# Mutating a nanobody against a putative addiction module antidote protein

The starting design is a nanobody, a single antibody domain, modelled with all three of its binding loops (CDR1, CDR2 and CDR3) against a mostly helical surface of a bacterial putative addiction module antidote protein.

Target sequence: MPTISHDESMAQVFREDPAYALDLLNSILEDGEPAELLIALRQMTKAFGGVQAVAESSGLNATQLYRTLSADGNPALSTLTAILKTMGLRLAVTPVKAA

Starting nanobody: QVQLVESGGGLVQAGGSLRLSCAVSGRTLRFWFMGWFRQAPGKEREFVATISWRGTYTLYADSVKGRFTISRDTAKNMVFLQMNSLKIEDTALYYCAVTKPVTDRPLDSVEGYDYWGQGTQVTVSS

The predicted pose of the binder on its target:
Amino acid sequence: MPTISHDESMAQVFREDPAYALDLLNSILEDGEPAELLIALRQMTKAFGGVQAVAESSGLNATQLYRTLSADGNPALSTLTAILKTMGLRLAVTPVKAA
Amino acid sequence: QVQLVESGGGLVQAGGSLRLSCAVSGRTLRFWFMGWFRQAPGKEREFVATISWRGTYTLYADSVKGRFTISRDTAKNMVFLQMNSLKIEDTALYYCAVTKPVTDRPLDSVEGYDYWGQGTQVTVSS
């Protein structure tokens, strides 16, 4: 497990630069690893608040939420949607770039 | 492949200043942290400073706060360390390092960084 101080440091980065958080999230979705997405979402949850609210809307307690957002986690879709909602975001689909 | 080349080291009298530079090549480093570490003879490599991709977040070791300033030029993939009020204790081989932000590894530890330069020597004389 990562240390709490590391996640808090990243949370400060995201709080000080929310555009960075959004750009990073989209970059991971485009060509990143699944583990990177989970770690980023955990840190953004810490940054933008609502760990308790996200846990409740996901059917988890805070400890379970933290574990499911580990590199080895497998969060439910409801967890992902809840996290994005705290950031003012929602899932959307766009066509892949094709010739 | 990421390649890091430090420069700007040298010999300086105590109380003086030096500016270190690090150029990073080999790939795009969007979102990456860039930092400085140092290693004095007979000691372990220790954290000096790190800076976020846009420069909005910085972190310094307590021993250098107020004397050293980290900055970066994101467009040129460069990071700098302005070292003022140098002390004999600052004598060390200074390393540039870079890492992705989405890791379980701390930003202020050697284990947190993926790629390293060869180092540039800073020697502070009395």

Residues are numbered sequentially along each chain, not by an antibody scheme. Every structure and outcome here is computed, and none is measured.

In CDR1, Phe31 lies against the target's Tyr20, Asp23, Leu24 and Ser27, with a backbone hydrogen bond to Tyr20, while Phe33 covers Met10 and Val13. In CDR2, Trp53 also meets Tyr20, Arg54 forms salt bridges with Asp17 and Asp23, Thr56 rests on Asp17, and Tyr57 sits on Gln12 and Val13.

CDR3 places Pro101 and Val102 on the target's Leu24, with Val102 also reaching Glu36 and Ala40. The binder's Lys100 pairs with Glu36 and its Asp104 with Arg42, and the backbones of Thr103 and Arg105 hydrogen-bond to His6.

Each design mutates the parent, meaning the best design so far, and is compared with it.

## Trp53 to Tyr

Mutating Trp53 to Tyr is predicted to be neutral. Both side chains lie against the target's Tyr20, which suggests that a single aromatic ring serves about as well here as the larger indole. The starting design remains the parent.

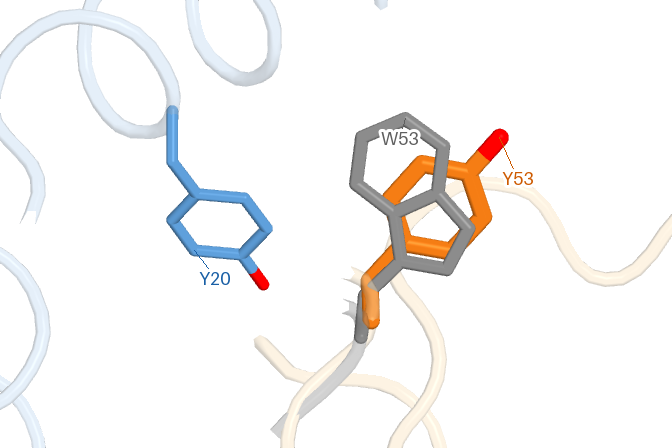
Trp53 to Tyr beside the target's Tyr20, with the old side chain in gray, the new one in orange and target residues in blue. Dashes in these pictures mark polar contacts in a single prediction; only those that persist from model to model count as bonds in the text.

## Trp53 to Tyr and Tyr57 to Trp

With Trp53 to Tyr and Tyr57 to Trp together, predicted binding is stronger. Tyr53 again rests on the target's Tyr20. Trp57 keeps the contacts with Gln12 and Val13, extends to Ser9 and adds a hydrogen bond to Gln12. Elsewhere, the binder's Ser52 meets Val13, and the Pro101 backbone bonds to His6.

Since Tyr53 alone makes no difference, Trp57 is the likely source of the gain: its broad ring can cover more of the helix while offering an NH for hydrogen bonding. Both mutations are carried forward.

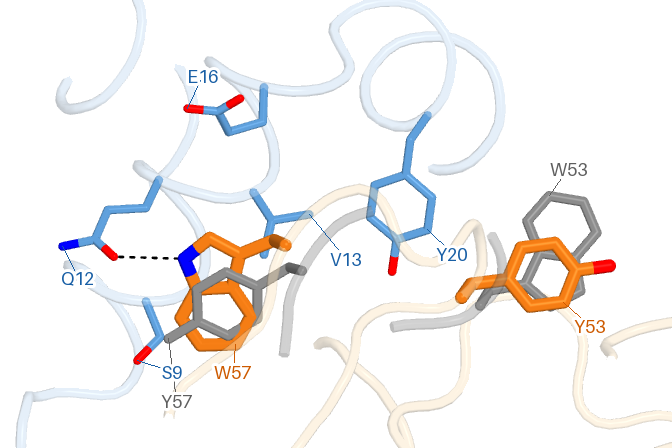
Tyr57 to Trp and Trp53 to Tyr, with the target's Ser9, Gln12, Val13, Glu16 and Tyr20.

## Phe33 to Trp

Phe33 to Trp is expected to hurt. The larger ring touches the same target residues, Met10 and Val13. Although the binder's Val102 gains Ile28, Phe31 loses its backbone bond to Tyr20, Ser52 leaves Val13 and Thr56 leaves Asp17. The extra bulk probably displaces neighbors that were already well seated, so Phe33 stays.

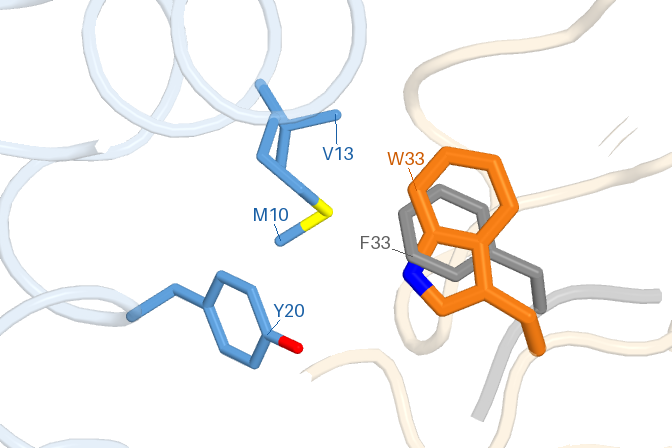
Phe33 to Trp near the target's Met10, Val13 and Tyr20.

## Tyr53 to Trp and Leu107 to Tyr

Returning Tyr53 to Trp while mutating Leu107 to Tyr comes out behind in the prediction. Position 53 stays on the target's Tyr20. In CDR3, Leu107 touches His6 and Ser9, whereas Tyr107 touches His6 and Met10. The earlier tie at position 53 casts suspicion on Tyr107, but this design does not isolate it. Neither mutation is kept.

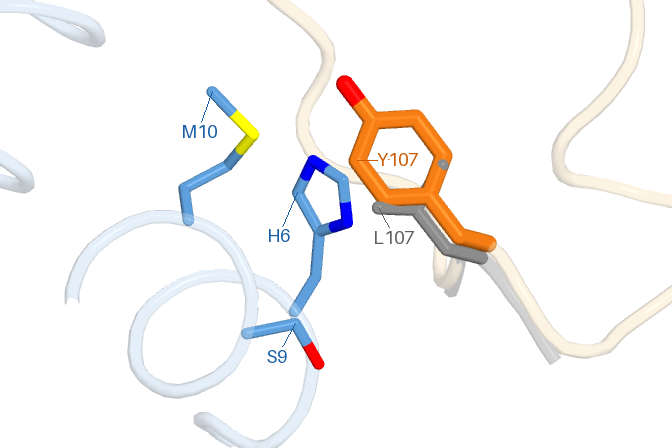
Leu107 to Tyr with the target's His6, Ser9 and Met10.

## Thr28 to Ser

Thr28 to Ser is favored by the calculation. Neither side chain at this CDR1 position makes a lasting contact with the target, so the interface does not explain the gain. Removing a methyl group might let the loop settle differently, but that is conjecture. Ser28 joins the parent.

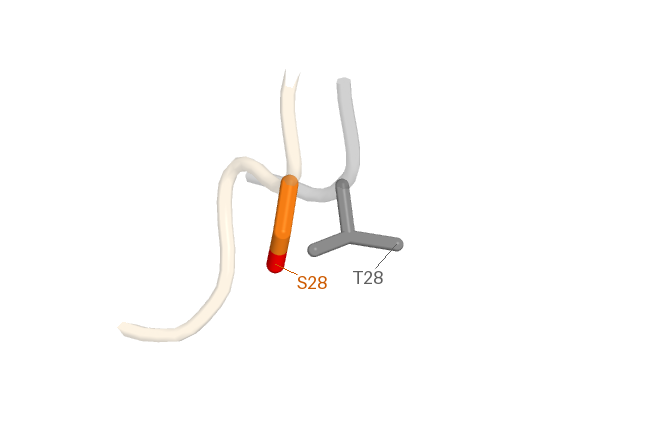
Thr28 to Ser, with no target residue close enough to be drawn.

## Arg54 to Ser

Arg54 to Ser is predicted to be deleterious. In the parent, arginine forms salt bridges with the target's Asp17 and Asp23 and leans on Tyr20. Serine manages only a hydrogen bond to Asp17. A short, neutral side chain can neither span the acidic residues nor offset their charge, which probably accounts for the loss. Arg54 is retained.

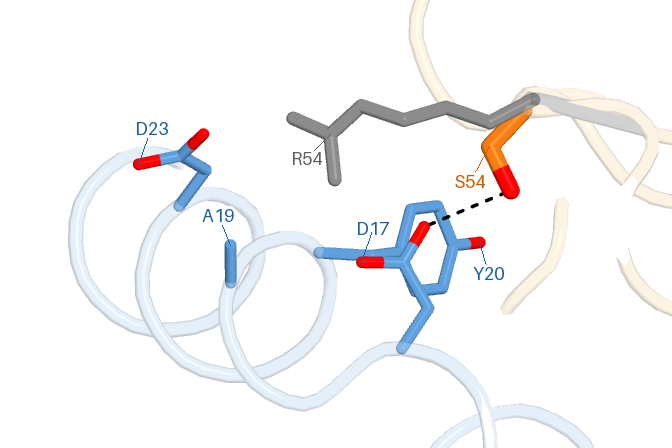
Arg54 to Ser among the target's Asp17, Ala19, Tyr20 and Asp23.

## Arg30 to Pro and Leu107 to Pro

Combining Arg30 to Pro with Leu107 to Pro leaves predicted binding far weaker. In the parent, Arg30 only grazes the target's Asp23, and Leu107 rests on His6. The mutant cannot be placed on the target with confidence, so there are no new contacts to interpret. Proline restricts the backbone and removes its NH, and could distort either CDR1 or CDR3. Both mutations are dropped.

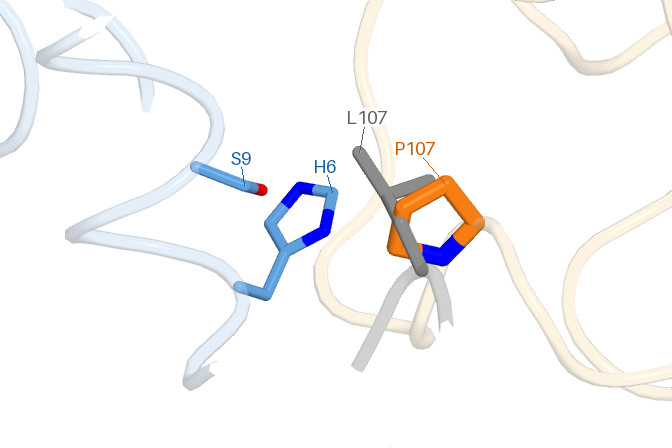
Leu107 to Pro, shown with the target's His6 and Ser9.

## Arg54 to Ser and Asp108 to Ser

The pairing of Arg54 to Ser with Asp108 to Ser is disfavored by the calculation. Ser54 again trades the salt bridges for a hydrogen bond to the target's Asp17. In CDR3, Asp108 touches the target's Pro2 and hydrogen-bonds to Thr3, including its backbone, while Ser108 merely brushes Met1 and Ile4. Ser54 is unfavorable by itself, so any added cost of Ser108 is uncertain. The parent stands.

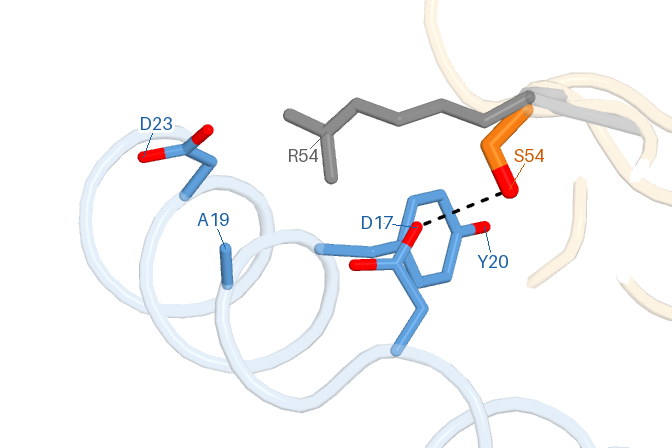
Arg54 to Ser with the target's Asp17, Ala19, Tyr20 and Asp23.

## Lys100 to Arg and Thr103 to Ser

Lys100 to Arg together with Thr103 to Ser comes out behind in the prediction. Lys100 is by now only marginally in touch with the target's Glu36, and arginine restores a salt bridge there. Ser103 keeps the backbone bond to His6 but loses threonine's additional hydrogen bond to it.

That loss may outweigh the new charge pair, as exposed salt bridges often contribute little, but the two mutations cannot be separated. Neither is kept.

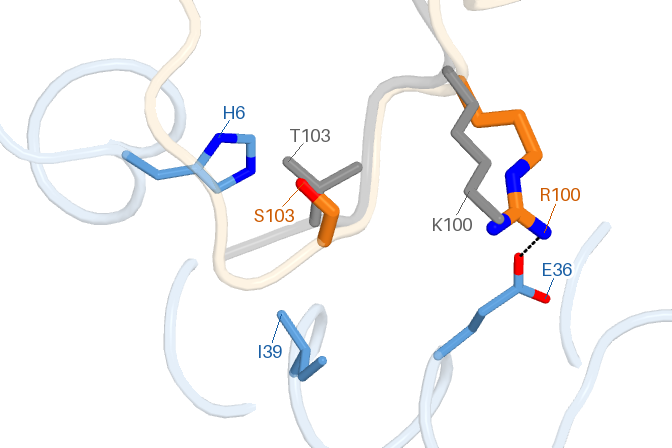
Thr103 to Ser and Lys100 to Arg near the target's His6, Glu36 and Ile39.

## Thr99 to Arg

Thr99 to Arg is expected to help. Threonine at this CDR3 position has no persistent target contact, and arginine only just reaches His6. Meanwhile, the binder's Asp104 gains contact with Ile39, and Ser52 loses Val13. These small shifts do not clearly explain the gain, which could be an indirect effect on the loop's shape. Arg99 is carried forward.

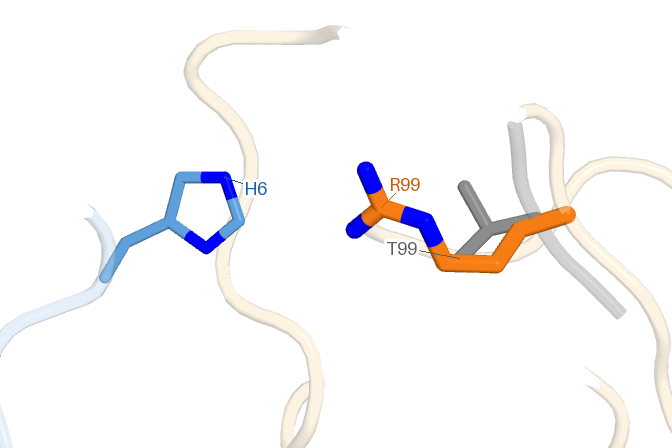
Thr99 to Arg beside the target's His6.

## Phe31 to Ile

After Phe31 to Ile, predicted binding is much weaker. Isoleucine keeps the backbone bond to the target's Tyr20 and still touches Tyr20 and Ser27, but it loses Asp23 and Leu24. In CDR2, Arg54 comes off Tyr20 and Thr56 off Asp17.

The design falls behind even though Lys100 regains its salt bridge with Glu36 and Asp104 is no longer close to the target's like-charged Asp7. A branched side chain seems unable to cover this helix as a flat ring does. Phe31 stays.

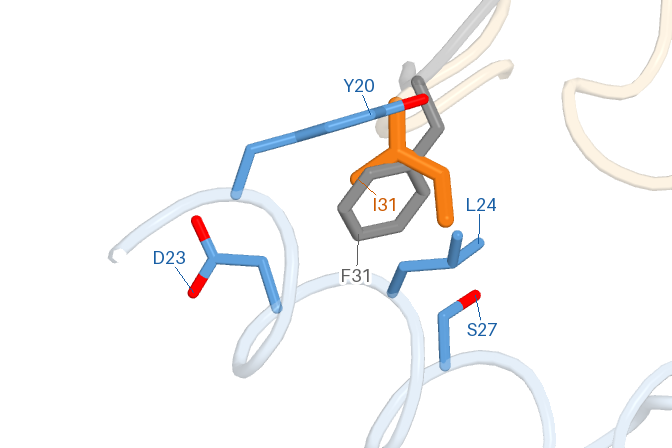
Phe31 to Ile against the target's Tyr20, Asp23, Leu24 and Ser27.

## Leu107 to Phe

Leu107 to Phe comes out level in the prediction. In this parent leucine touches only the target's His6, and phenylalanine adds Ser9 and Met10, while the binder's Asp104 loses Ile39. There is evidently room for a ring, so size alone is a poor explanation for the earlier Tyr107 design. The wider contact brings no net advantage, and Leu107 remains.

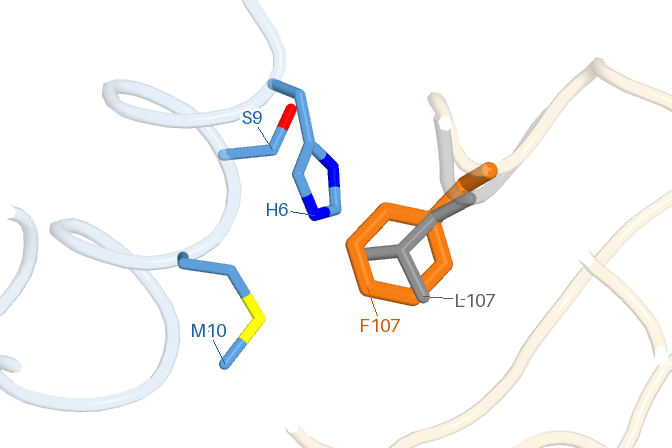
Leu107 to Phe alongside the target's His6, Ser9 and Met10.

## Phe31 to Met

Phe31 to Met is predicted to be deleterious. Methionine preserves the backbone bond and the packing against the target's Tyr20, Asp23 and Leu24, but misses Ser27. The penalty is smaller than with isoleucine, perhaps because a flexible chain can still reach Leu24. Hydrophobicity alone appears not to replace the ring, and the mutation is dropped.

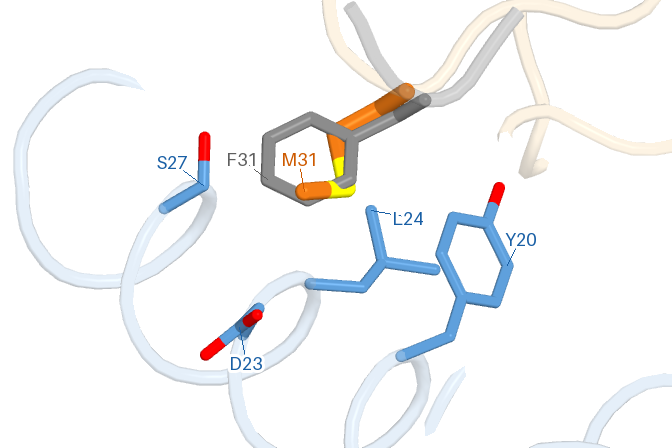
Phe31 to Met with the target's Tyr20, Asp23, Leu24 and Ser27.

## Thr56 to Val

Thr56 to Val leaves predicted binding about the same. Valine, which has a methyl in place of threonine's hydroxyl, keeps the contact with the target's Asp17 and adds Glu16. The hydroxyl seems dispensable, and a nonpolar group has little to gain beside acidic residues. The parent keeps Thr56.

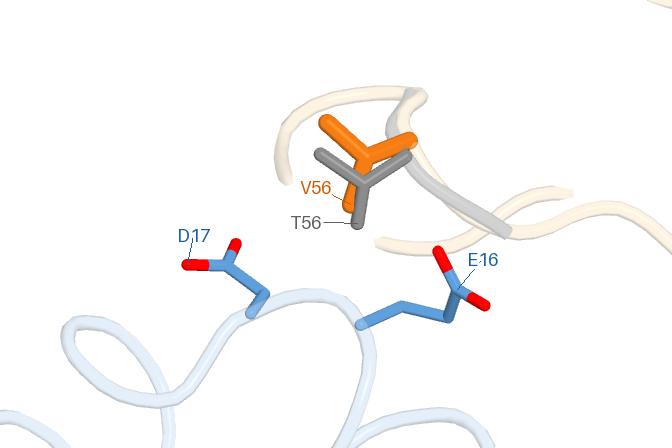
Thr56 to Val next to the target's Glu16 and Asp17.

## Phe31 to His and Pro101 to Tyr

Phe31 to His combined with Pro101 to Tyr is strongly disfavored by the calculation. His31 covers the same target residues as phenylalanine, with hydrogen bonds to Tyr20 and Ser27 in place of the backbone bond. Tyr101 keeps Leu24 and adds Met10. Salt bridges also appear from the binder's Arg30 to Asp23 and from Lys100 to Glu36.

The added contacts give no hint of so large a loss. Burying a polar ring against Leu24 may be costly, or CDR3 may need proline's rigidity, but neither idea is tested alone. Both mutations are discarded.

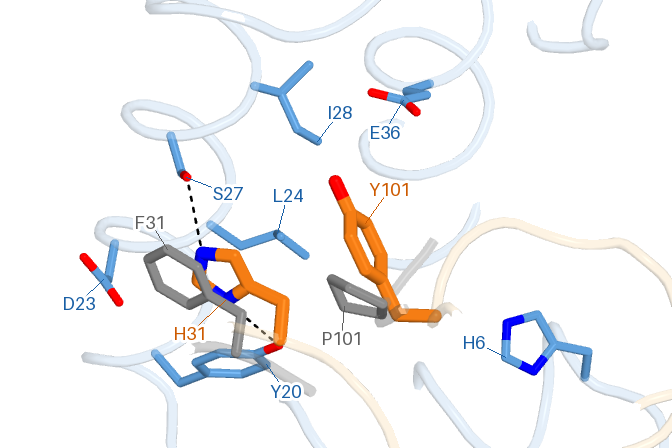
Phe31 to His and Pro101 to Tyr, with target residues including Tyr20, Asp23, Leu24 and Ser27.

## Asp104 to Asn

Asp104 to Asn is predicted to be neutral. Asparagine still touches the target's Ile39 and replaces the salt bridge to Arg42 with a hydrogen bond. It also removes a negative charge from beside the target's Asp7, so lost attraction and relieved repulsion may cancel. Asp104 stays.

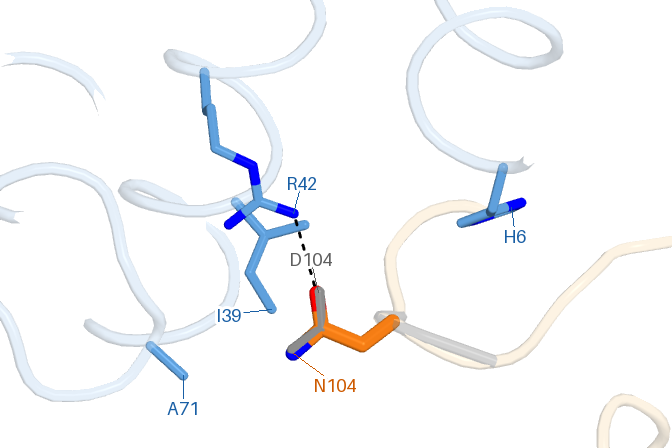
Asp104 to Asn near the target's His6, Ile39, Arg42 and Ala71.

## Arg105 to Ser

Arg105 to Ser is expected neither to help nor to hurt. This residue bonds to the target's His6 through its backbone, which serine does equally, so the side chain seems to matter little. The binder's Asp104 is also no longer close to Asp7, with no evident benefit. The parent is unchanged.

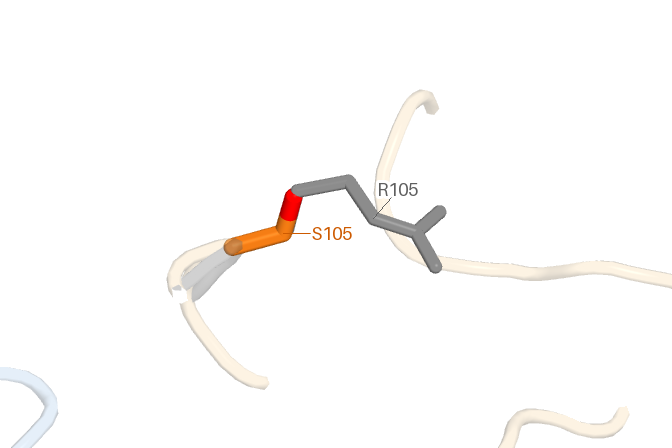
Arg105 to Ser, with no target residue near enough to be shown.

## Phe31 to His and Trp57 to Phe

With Phe31 to His and Trp57 to Phe, predicted binding is weaker. His31 keeps the backbone bond and the packing against the target's Tyr20, Asp23 and Leu24, and it hydrogen-bonds to Asp23 but loses Ser27. Phe57 stays on Gln12 and Val13 but gives up Ser9 and the hydrogen bond to Gln12.

Elsewhere, the binder's Arg30 pairs with Asp23 and Arg54 touches Ala19, while Asp104 leaves Ile39 and Leu107 leaves His6. Both mutations shrink a ring that earlier designs suggest is useful, so either could be responsible. Neither is kept.

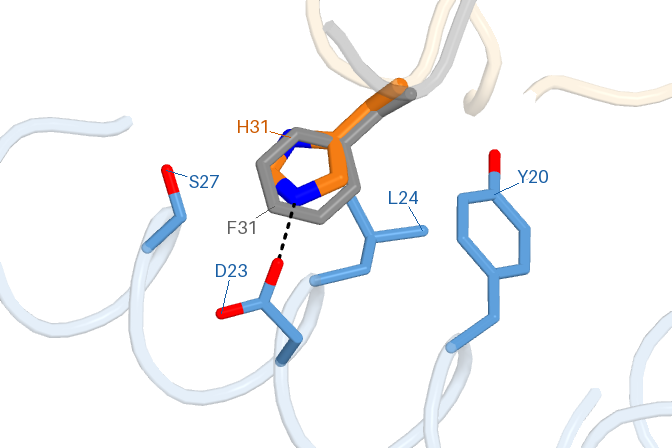
Phe31 to His facing the target's Tyr20, Asp23, Leu24 and Ser27.

## The best design

The best design carries Thr28 to Ser, Trp53 to Tyr, Tyr57 to Trp and Thr99 to Arg. Its modelled interface is confident, and it comes out far ahead of the starting design in the prediction.

Final nanobody: QVQLVESGGGLVQAGGSLRLSCAVSGRSLRFWFMGWFRQAPGKEREFVATISYRGTWTLYADSVKGRFTISRDTAKNMVFLQMNSLKIEDTALYYCAVRKPVTDRPLDSVEGYDYWGQGTQVTVSS

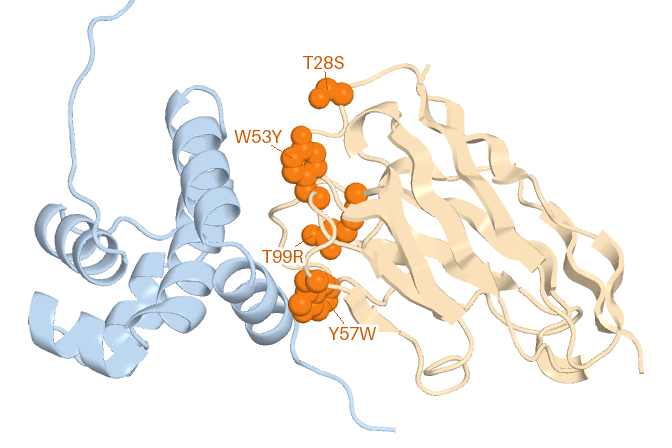
The whole final complex, with the target in pale blue, the binder in pale orange and the side chains that differ from the start as orange spheres.

## What this target wants from a binder

The predictions favor aromatic side chains fitted to the target's helices. Phe31 is preferred over Tyr20, Asp23, Leu24 and Ser27, and Trp57 over Ser9, Gln12 and Val13. Phe suits position 33 better than Trp against Met10 and Val13, while either Tyr or Trp serves at 53. The target's Asp17 and Asp23 favor the long, positive Arg54.

In CDR3, the best design holds Pro101 and Val102 on Leu24 and keeps backbone bonds from positions 103 and 105 to His6. Ser28 and Arg99 are also favored, though neither has a clear structural explanation. There is latitude for Val at 56, Asn at 104, Ser at 105 and Phe at 107.

The calculations argue against replacing Phe31 with an aliphatic residue, enlarging Phe33, shortening Arg54 to Ser, or introducing prolines at 30 and 107 together. Extra salt bridges to the target's Glu36 appear in several designs that fall behind, so the predictions favor preserving the aromatic fit and Arg54 over simply adding contacts.